# Single replacements in a minibinder against guanylate kinase

The target was guanylate kinase from Planctomycetota, the enzyme that phosphorylates GMP to GDP.

Target sequence, possibly a single domain: MNEKKSQNTNKKGRLIIISGPSGSGKTTICKQLVKNPKVNRSVSFTTREPRDSEKEGVDYCFVKKSEFEKLVEKGKFIEYADYCGSLYGTPIEPIKEAIHNGETFILAIDVRGALKIMEKIHEVTSIFIMTPDDNTLKQRLRKRLTDSEVEIRKRFKQAKEEMKYSKYYDYCVINDKLDDAVKEIEKILNL

The binding site was a mostly helical surface where hydrophobic and aromatic side chains lay among charged ones. A 63-residue minibinder faced it with two helices.

Starting binder: SLFTKEELRKMKKIFRVKLGWMMRRIVEAYEKAGDEEMKQKMNALAERVTKRAIEIFDELIRQ

A model of the two together, with the target as the first chain:
Amino acid sequence: MNEKKSQNTNKKGRLIIISGPSGSGKTTICKQLVKNPKVNRSVSFTTREPRDSEKEGVDYCFVKKSEFEKLVEKGKFIEYADYCGSLYGTPIEPIKEAIHNGETFILAIDVRGALKIMEKIHEVTSIFIMTPDDNTLKQRLRKRLTDSEVEIRKRFKQAKEEMKYSKYYDYCVINDKLDDAVKEIEKILNL
Amino acid sequence: SLFTKEELRKMKKIFRVKLGWMMRRIVEAYEKAGDEEMKQKMNALAERVTKRAIEIFDELIRQ
């Protein structure tokens, strides 16, 4: 009898997926959302080296490839993928804890991982973040990158491919002004 | 009617998600094979199927 008092009068937590291409402002939106004490976000595991500004347990849980692979074998990730030669994984236990504790729990993940999770878990609310138009996306990519015009064009094309999957999400939110996008998401989530 | 509106909304969501997952896999396969023509054809098919399916579910829900 492992469920004697679960769900007595307490509301279950919920899982929120937020996706969006590079340049959409997804990370900044998530930072604003977690200012609400009822809202938390997943910290992914990765095998890449931390950048100078990144903190262990805050930006990522940084682990060696051998440890990551052991976690895969033990079934500790709800999804994982290779991205640019490094592994990234979304841990299951924080999700279970957030649901049990009545929290709104955000997974900020790419489309591939999102579709895997949504196919498995139908009680997920999914939100896709877009820019208002292609020129805004290009401008935001240029501001964040010092890459050549060729590289910016490549990244823009990749972002456009990802945006084709927005129709599979419950909601699409246009990030023109950050505050408006955050308010729209808070309204969707009844925060 | 055979289904409640709540049941139809749930069916619509499940259908949309399963279609998206399947189409992602198909499009990725053609991308890896370097078959840009089939990749674009499958993306176009995904758009038409999704649009038509959503229209039908929305019509059923309105009834």

Binder helix 1 lay along target residues between R112 and V124 and reached across to Y165, K167, Y168 and D170. Helix 2 met the target's E161 and K167. All structures and outcomes here came from a computational model, so treat them as plausible predictions that have not been checked by measurement.

## R16E

Following R16E, predicted binding to the target was reduced. In the starting design, R16 on binder helix 1 leaned against target K167 and Y168, hydrogen-bonded to the Y168 backbone and formed a salt bridge with D170. The mutant could not be placed reliably on the target, so its contacts were unknown. A reasonable inference is that glutamate brought an unwelcome negative charge close to target D170. The starting design remained the running best.

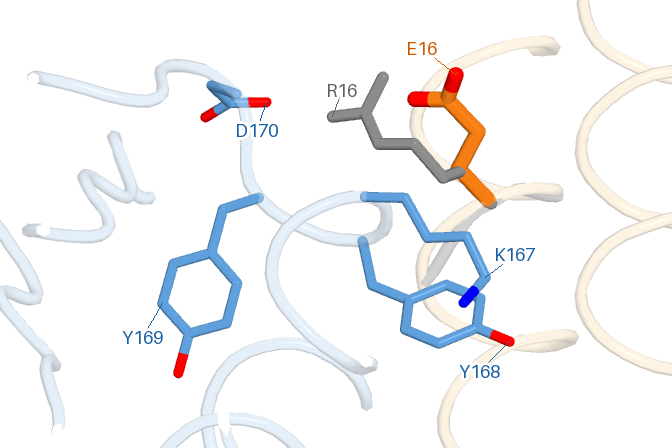
R16E overlaid on the earlier design's pose, with the old side chain in gray, the new one in orange, and target K167, Y168, Y169 and D170 in blue. These views use one predicted model apiece and draw its polar contacts as dashes; the text follows the consensus of the predictions, so the two can differ.

## N43D

Put simply, N43D was predicted to leave the binder sticking about as tightly as before. N43, on binder helix 2, only grazed target E161 and K164. Aspartate formed a salt bridge with K164, but it also sat near the negative charge of E161. The attraction and repulsion may have roughly cancelled, and the replacement was not kept.

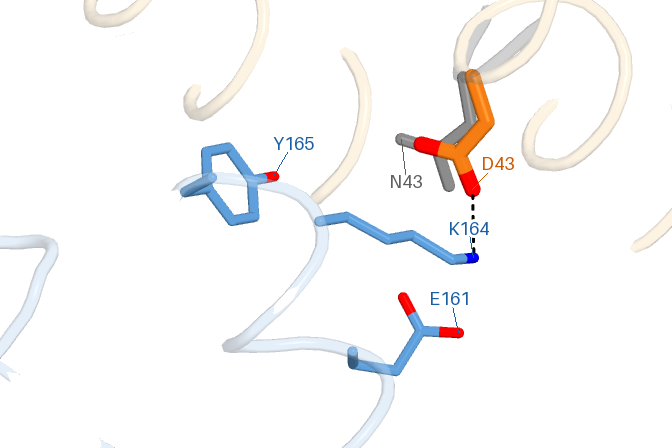
N43D beside target E161, K164 and Y165.

## M23I

The modelled verdict on M23I was that binding held steady. Methionine at this helix 1 position made only glancing contact with target Y165 and Y168, and so did isoleucine. Exchanging one hydrophobic side chain for another probably mattered little with so little surface involved. The binder kept M23.

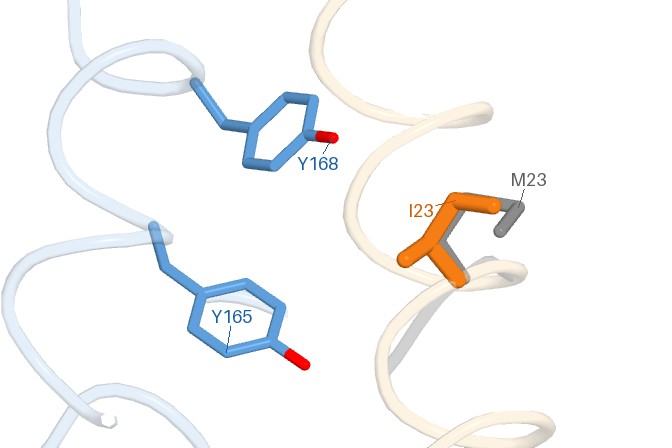
M23I beside target Y165 and Y168.

## N43F

With N43F, binding rose sharply, according to the model. Where asparagine had hardly reached the target, phenylalanine rested against target E161, K164 and Y165. Glutamate and lysine carry methylene groups beneath their charged tips, and together with a tyrosine these probably offered a good seat for an aromatic ring.

Elsewhere, binder Q40 gained a hydrogen bond to target K164 and binder T50 gained one to target Y168, although binder E36 came near the like charge of target E161. N43F was carried forward as the running best.

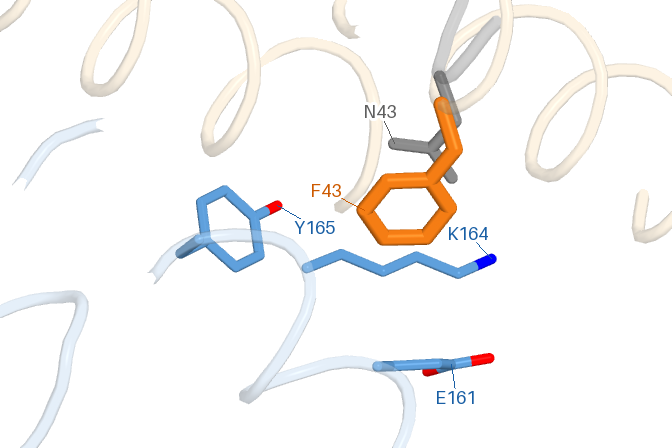
N43F with target E161, K164 and Y165.

## R16V

Set against the running best, the R16V mutant was computed to be an inferior binder. Valine still touched target Y168, but arginine's backbone hydrogen bond there and its salt bridge with target D170 were gone. Binder K13 also lost its hydrogen bond to the backbone of target H122. A short, β-branched side chain probably offered too little surface to make up for those losses, so R16 stayed.

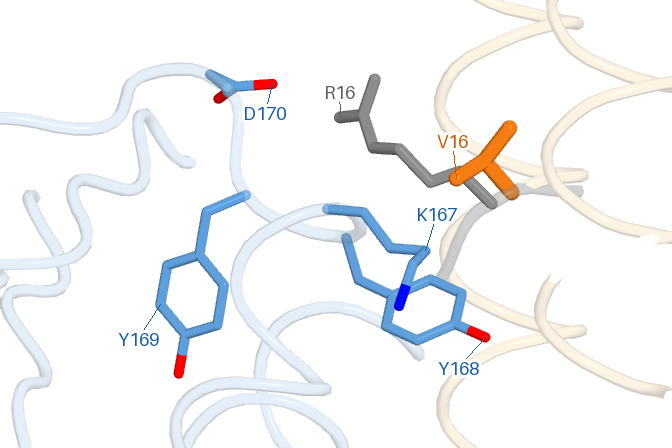
R16V with target K167, Y168, Y169 and D170.

## E47Q

Under E47Q, predicted binding was worse. E47 on binder helix 2 had lain against target K167 and formed a salt bridge with it, whereas glutamine contacted target K164 instead. The two side chains are nearly the same size, which points to the missing negative charge as the likely cause. The replacement was dropped.

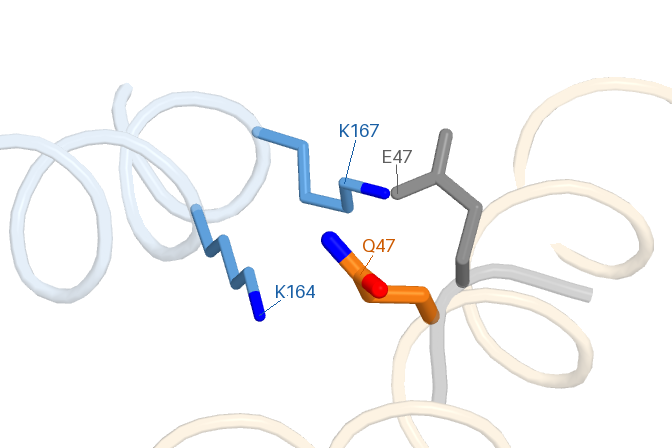
E47Q near target K164 and K167.

## L19Y

Modelled binding was reduced following L19Y. Both leucine and tyrosine at this helix 1 position sat against target Y168. In the mutant, binder Q40 gained a hydrogen bond to target E161, while binder E47 no longer nestled against target K167. The larger ring may have nudged the neighbouring interface, though the contacts gave no clear explanation. L19 was retained.

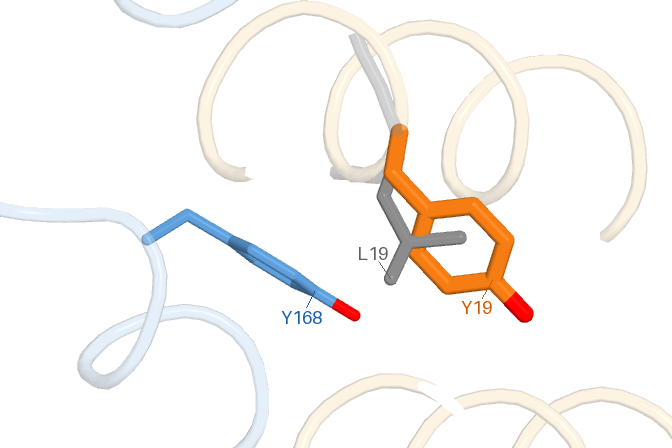
L19Y next to target Y168.

## V27L

In plain terms, V27L made the binder stick far less tightly in the prediction. Valine and leucine at this helix 1 position each just brushed target Y165, so the contacts did not account for the drop. Leucine's longer reach might have disturbed the fit between the binder's own helices, but that is speculation. The running best kept V27.

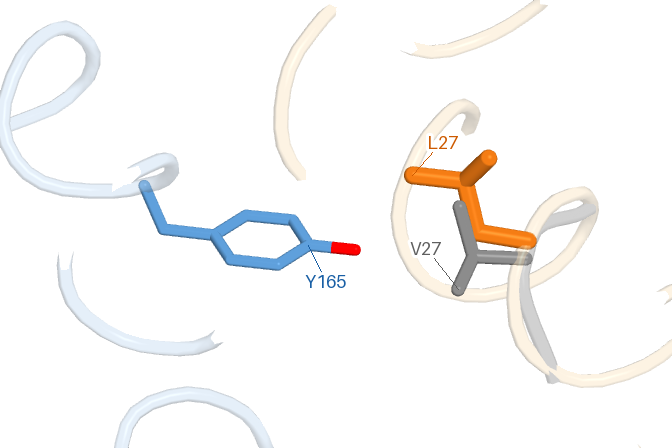
V27L next to target Y165.

## R16F

For R16F, the computed verdict was essentially unchanged binding. Phenylalanine kept contact with target Y168 while giving up arginine's hydrogen bond and its salt bridge with target D170. Binder E47 and T50 also lost their close fit against target K167 and Y168, respectively. A broad ring against Y168 may have compensated in a way valine could not, suggesting that this salt bridge was not indispensable. With no gain, R16 stayed.

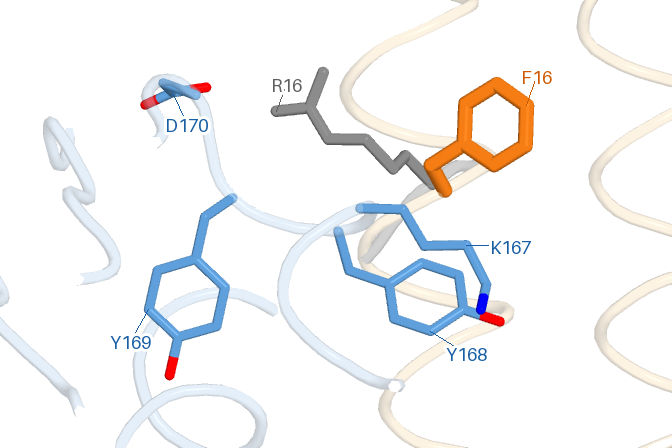
R16F among target K167, Y168, Y169 and D170.

## K39L

When K39L was tried, binding dropped in the model. K39 on binder helix 2 had formed a salt bridge with target E161, and leucine found no lasting contact with the target. The hydrogen bonds from binder Q40 to target K164 and from binder T50 to target Y168 disappeared, as did the contact between binder W21 and target K116. Lysine's particular pairing with E161 may have helped seat the wider interface, and K39 was kept.

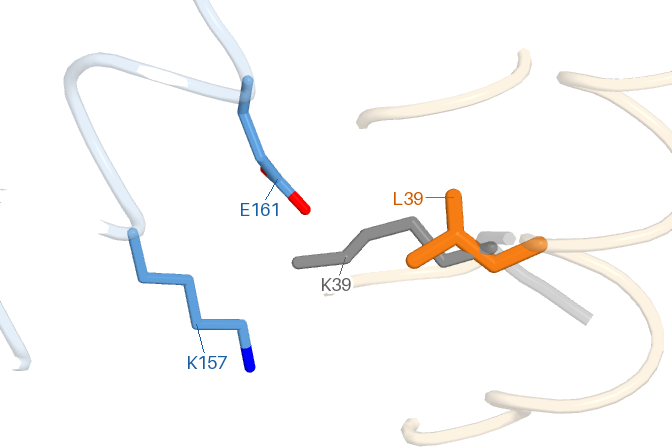
K39L with target K157 and E161.

## R16Y

Compared with the running best, R16Y was far inferior in predicted binding. The model produced no trustworthy arrangement of the complex, leaving nothing to compare with arginine's contacts to target Y168 and D170. Tyrosine differs from the tolerated phenylalanine by only a hydroxyl, which may have lacked room or a hydrogen-bonding partner. The replacement was discarded.

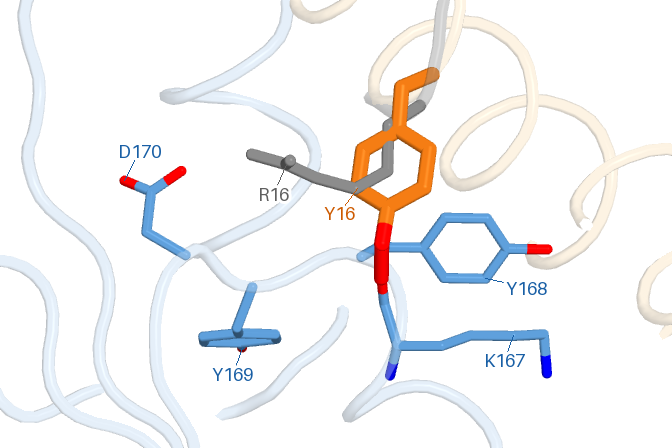
R16Y overlaid on the earlier design's pose, with target K167, Y168, Y169 and D170.

## K13T

Under K13T, binding was expected to be far worse. K13 on binder helix 1 had hydrogen-bonded to the backbone of target H122 and V124 and formed a salt bridge with target D170. The mutant's position on the target was too uncertain to read contacts from. Threonine is short and uncharged, so it probably could not link those target loops as lysine had. K13 stayed in place.

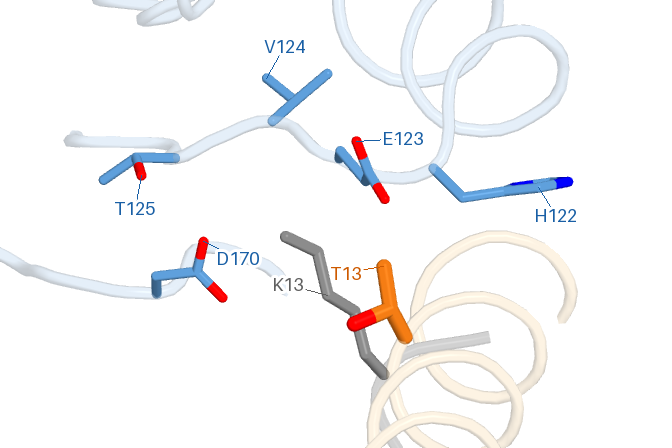
K13T with target H122, E123, V124, T125 and D170.

## K39R

Following K39R, computed binding was weaker. Arginine preserved the salt bridge with target E161, and binder E36 was no longer close to that residue's like charge. However, binder Q40 lost its hydrogen bond to target K164, as it had with K39L. Positive charge alone seemed insufficient here, and lysine's slimmer tip may have suited the local geometry better. The binder again kept K39.

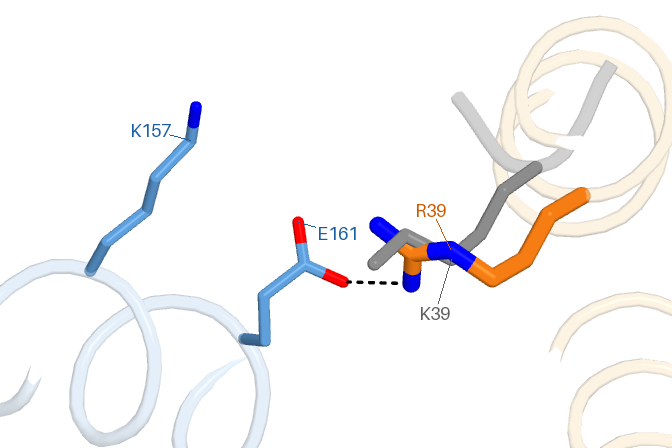
K39R beside target K157 and E161.

## E28P

Simply put, E28P was predicted to loosen the binder's grip greatly. E28 on binder helix 1 had formed a salt bridge with target R112. Proline made no persistent target contact, and binder T50 lost its hydrogen bond to target Y168. Proline also lacks the backbone NH that a helix uses for hydrogen bonding, so lost charge and helix distortion could both have contributed. The mutant was set aside.

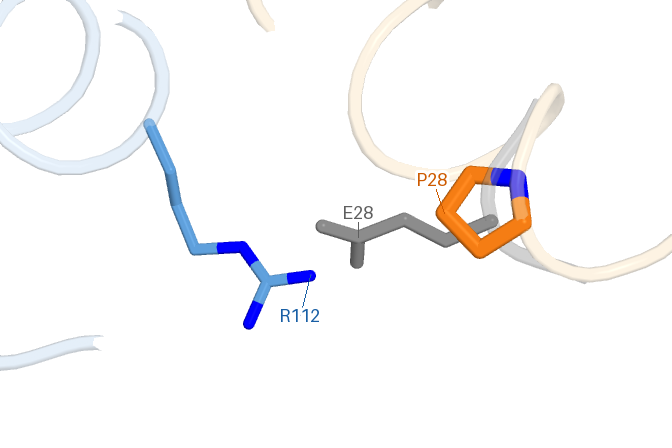
E28P near target R112.

## R24Y

The predicted verdict on R24Y was greatly improved binding. R24 on binder helix 1 had touched target L115 and Y165, but it held a positive charge close to target R112. Tyrosine kept the L115 and Y165 contacts and also settled against target V111 and R112. Relief of charge repulsion and a ring that suited this largely hydrophobic patch probably both helped. Binder Q40 lost its hydrogen bond to target K164 here too, so that bond was apparently not essential. R24Y joined N43F in the running best.

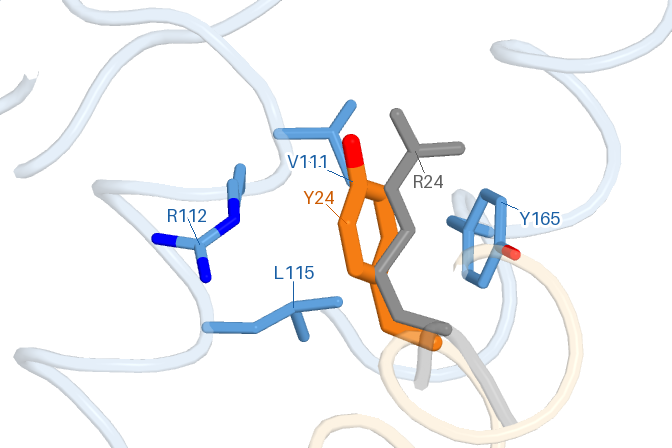
R24Y with target V111, R112, L115 and Y165.

## V17P

With V17P, binding held about steady, according to the model. Proline on binder helix 1 rested against target M118, as valine had. Binder K18 gained contact with target E119, including a hydrogen bond to its backbone. Binder R16 moved its hydrogen bond from the backbone of target Y168 to that of Y169 and lost its salt bridge with D170, while binder K13 lost its bond to target H122. These gains and losses may have balanced, despite proline's usual cost in a helix. V17 was retained.

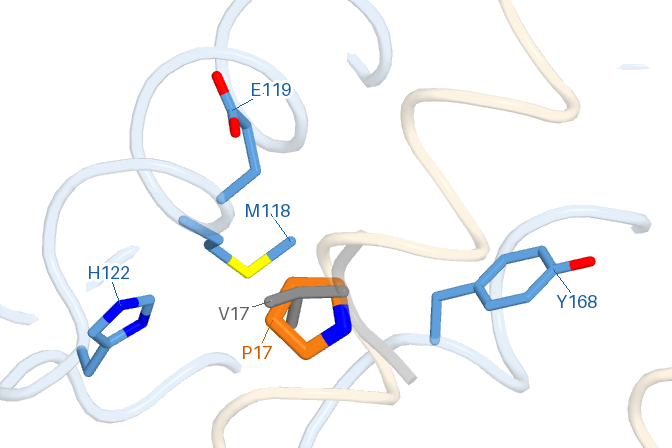
V17P with target M118, E119, H122 and Y168.

## The overall best: R24Y/N43F

The best design carried R24Y/N43F. It was predicted to bind far better than the start, and its interface was modelled with confidence.

Final binder: SLFTKEELRKMKKIFRVKLGWMMYRIVEAYEKAGDEEMKQKMFALAERVTKRAIEIFDELIRQ

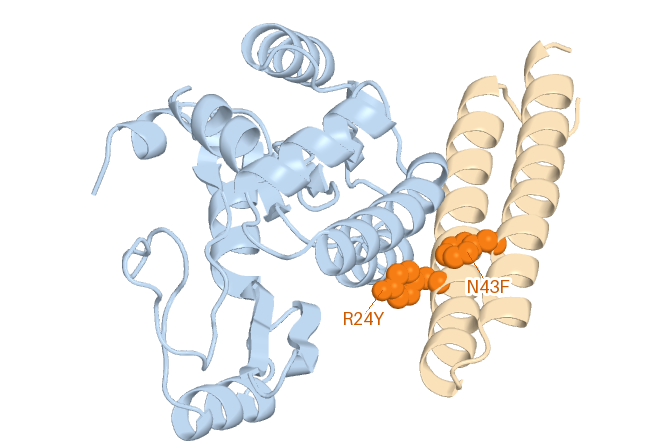
The whole final complex, with the target in pale blue, the binder in pale orange and the R24Y/N43F side chains as orange spheres.

## What this target wants from a binder

The predictions favored an aromatic side chain on each binder helix: Y24 against target V111, R112, L115 and Y165, and F43 against target E161, K164 and Y165. Binder I14, V17 and W21 extended the nonpolar contact over target H122, M118 and L115, respectively, and binder T50 hydrogen-bonded to target Y168.

Around these, the model favored complementary charges: binder K13 by target D170 and the loop holding H122 and V124, binder E28 opposite target R112, and lysine specifically at binder position 39, opposite target E161. Glutamate was also preferred to glutamine at binder position 47, though its salt bridge did not appear in the final interface. Binder position 16 accepted arginine or phenylalanine against target Y168.

The predictions argued against glutamate, valine or tyrosine at binder position 16, threonine at 13, proline at 28, and the larger side chains of L19Y and V27L. They also suggested keeping positive charge away from target R112, and checking even conservative replacements at positions that hardly reach the target.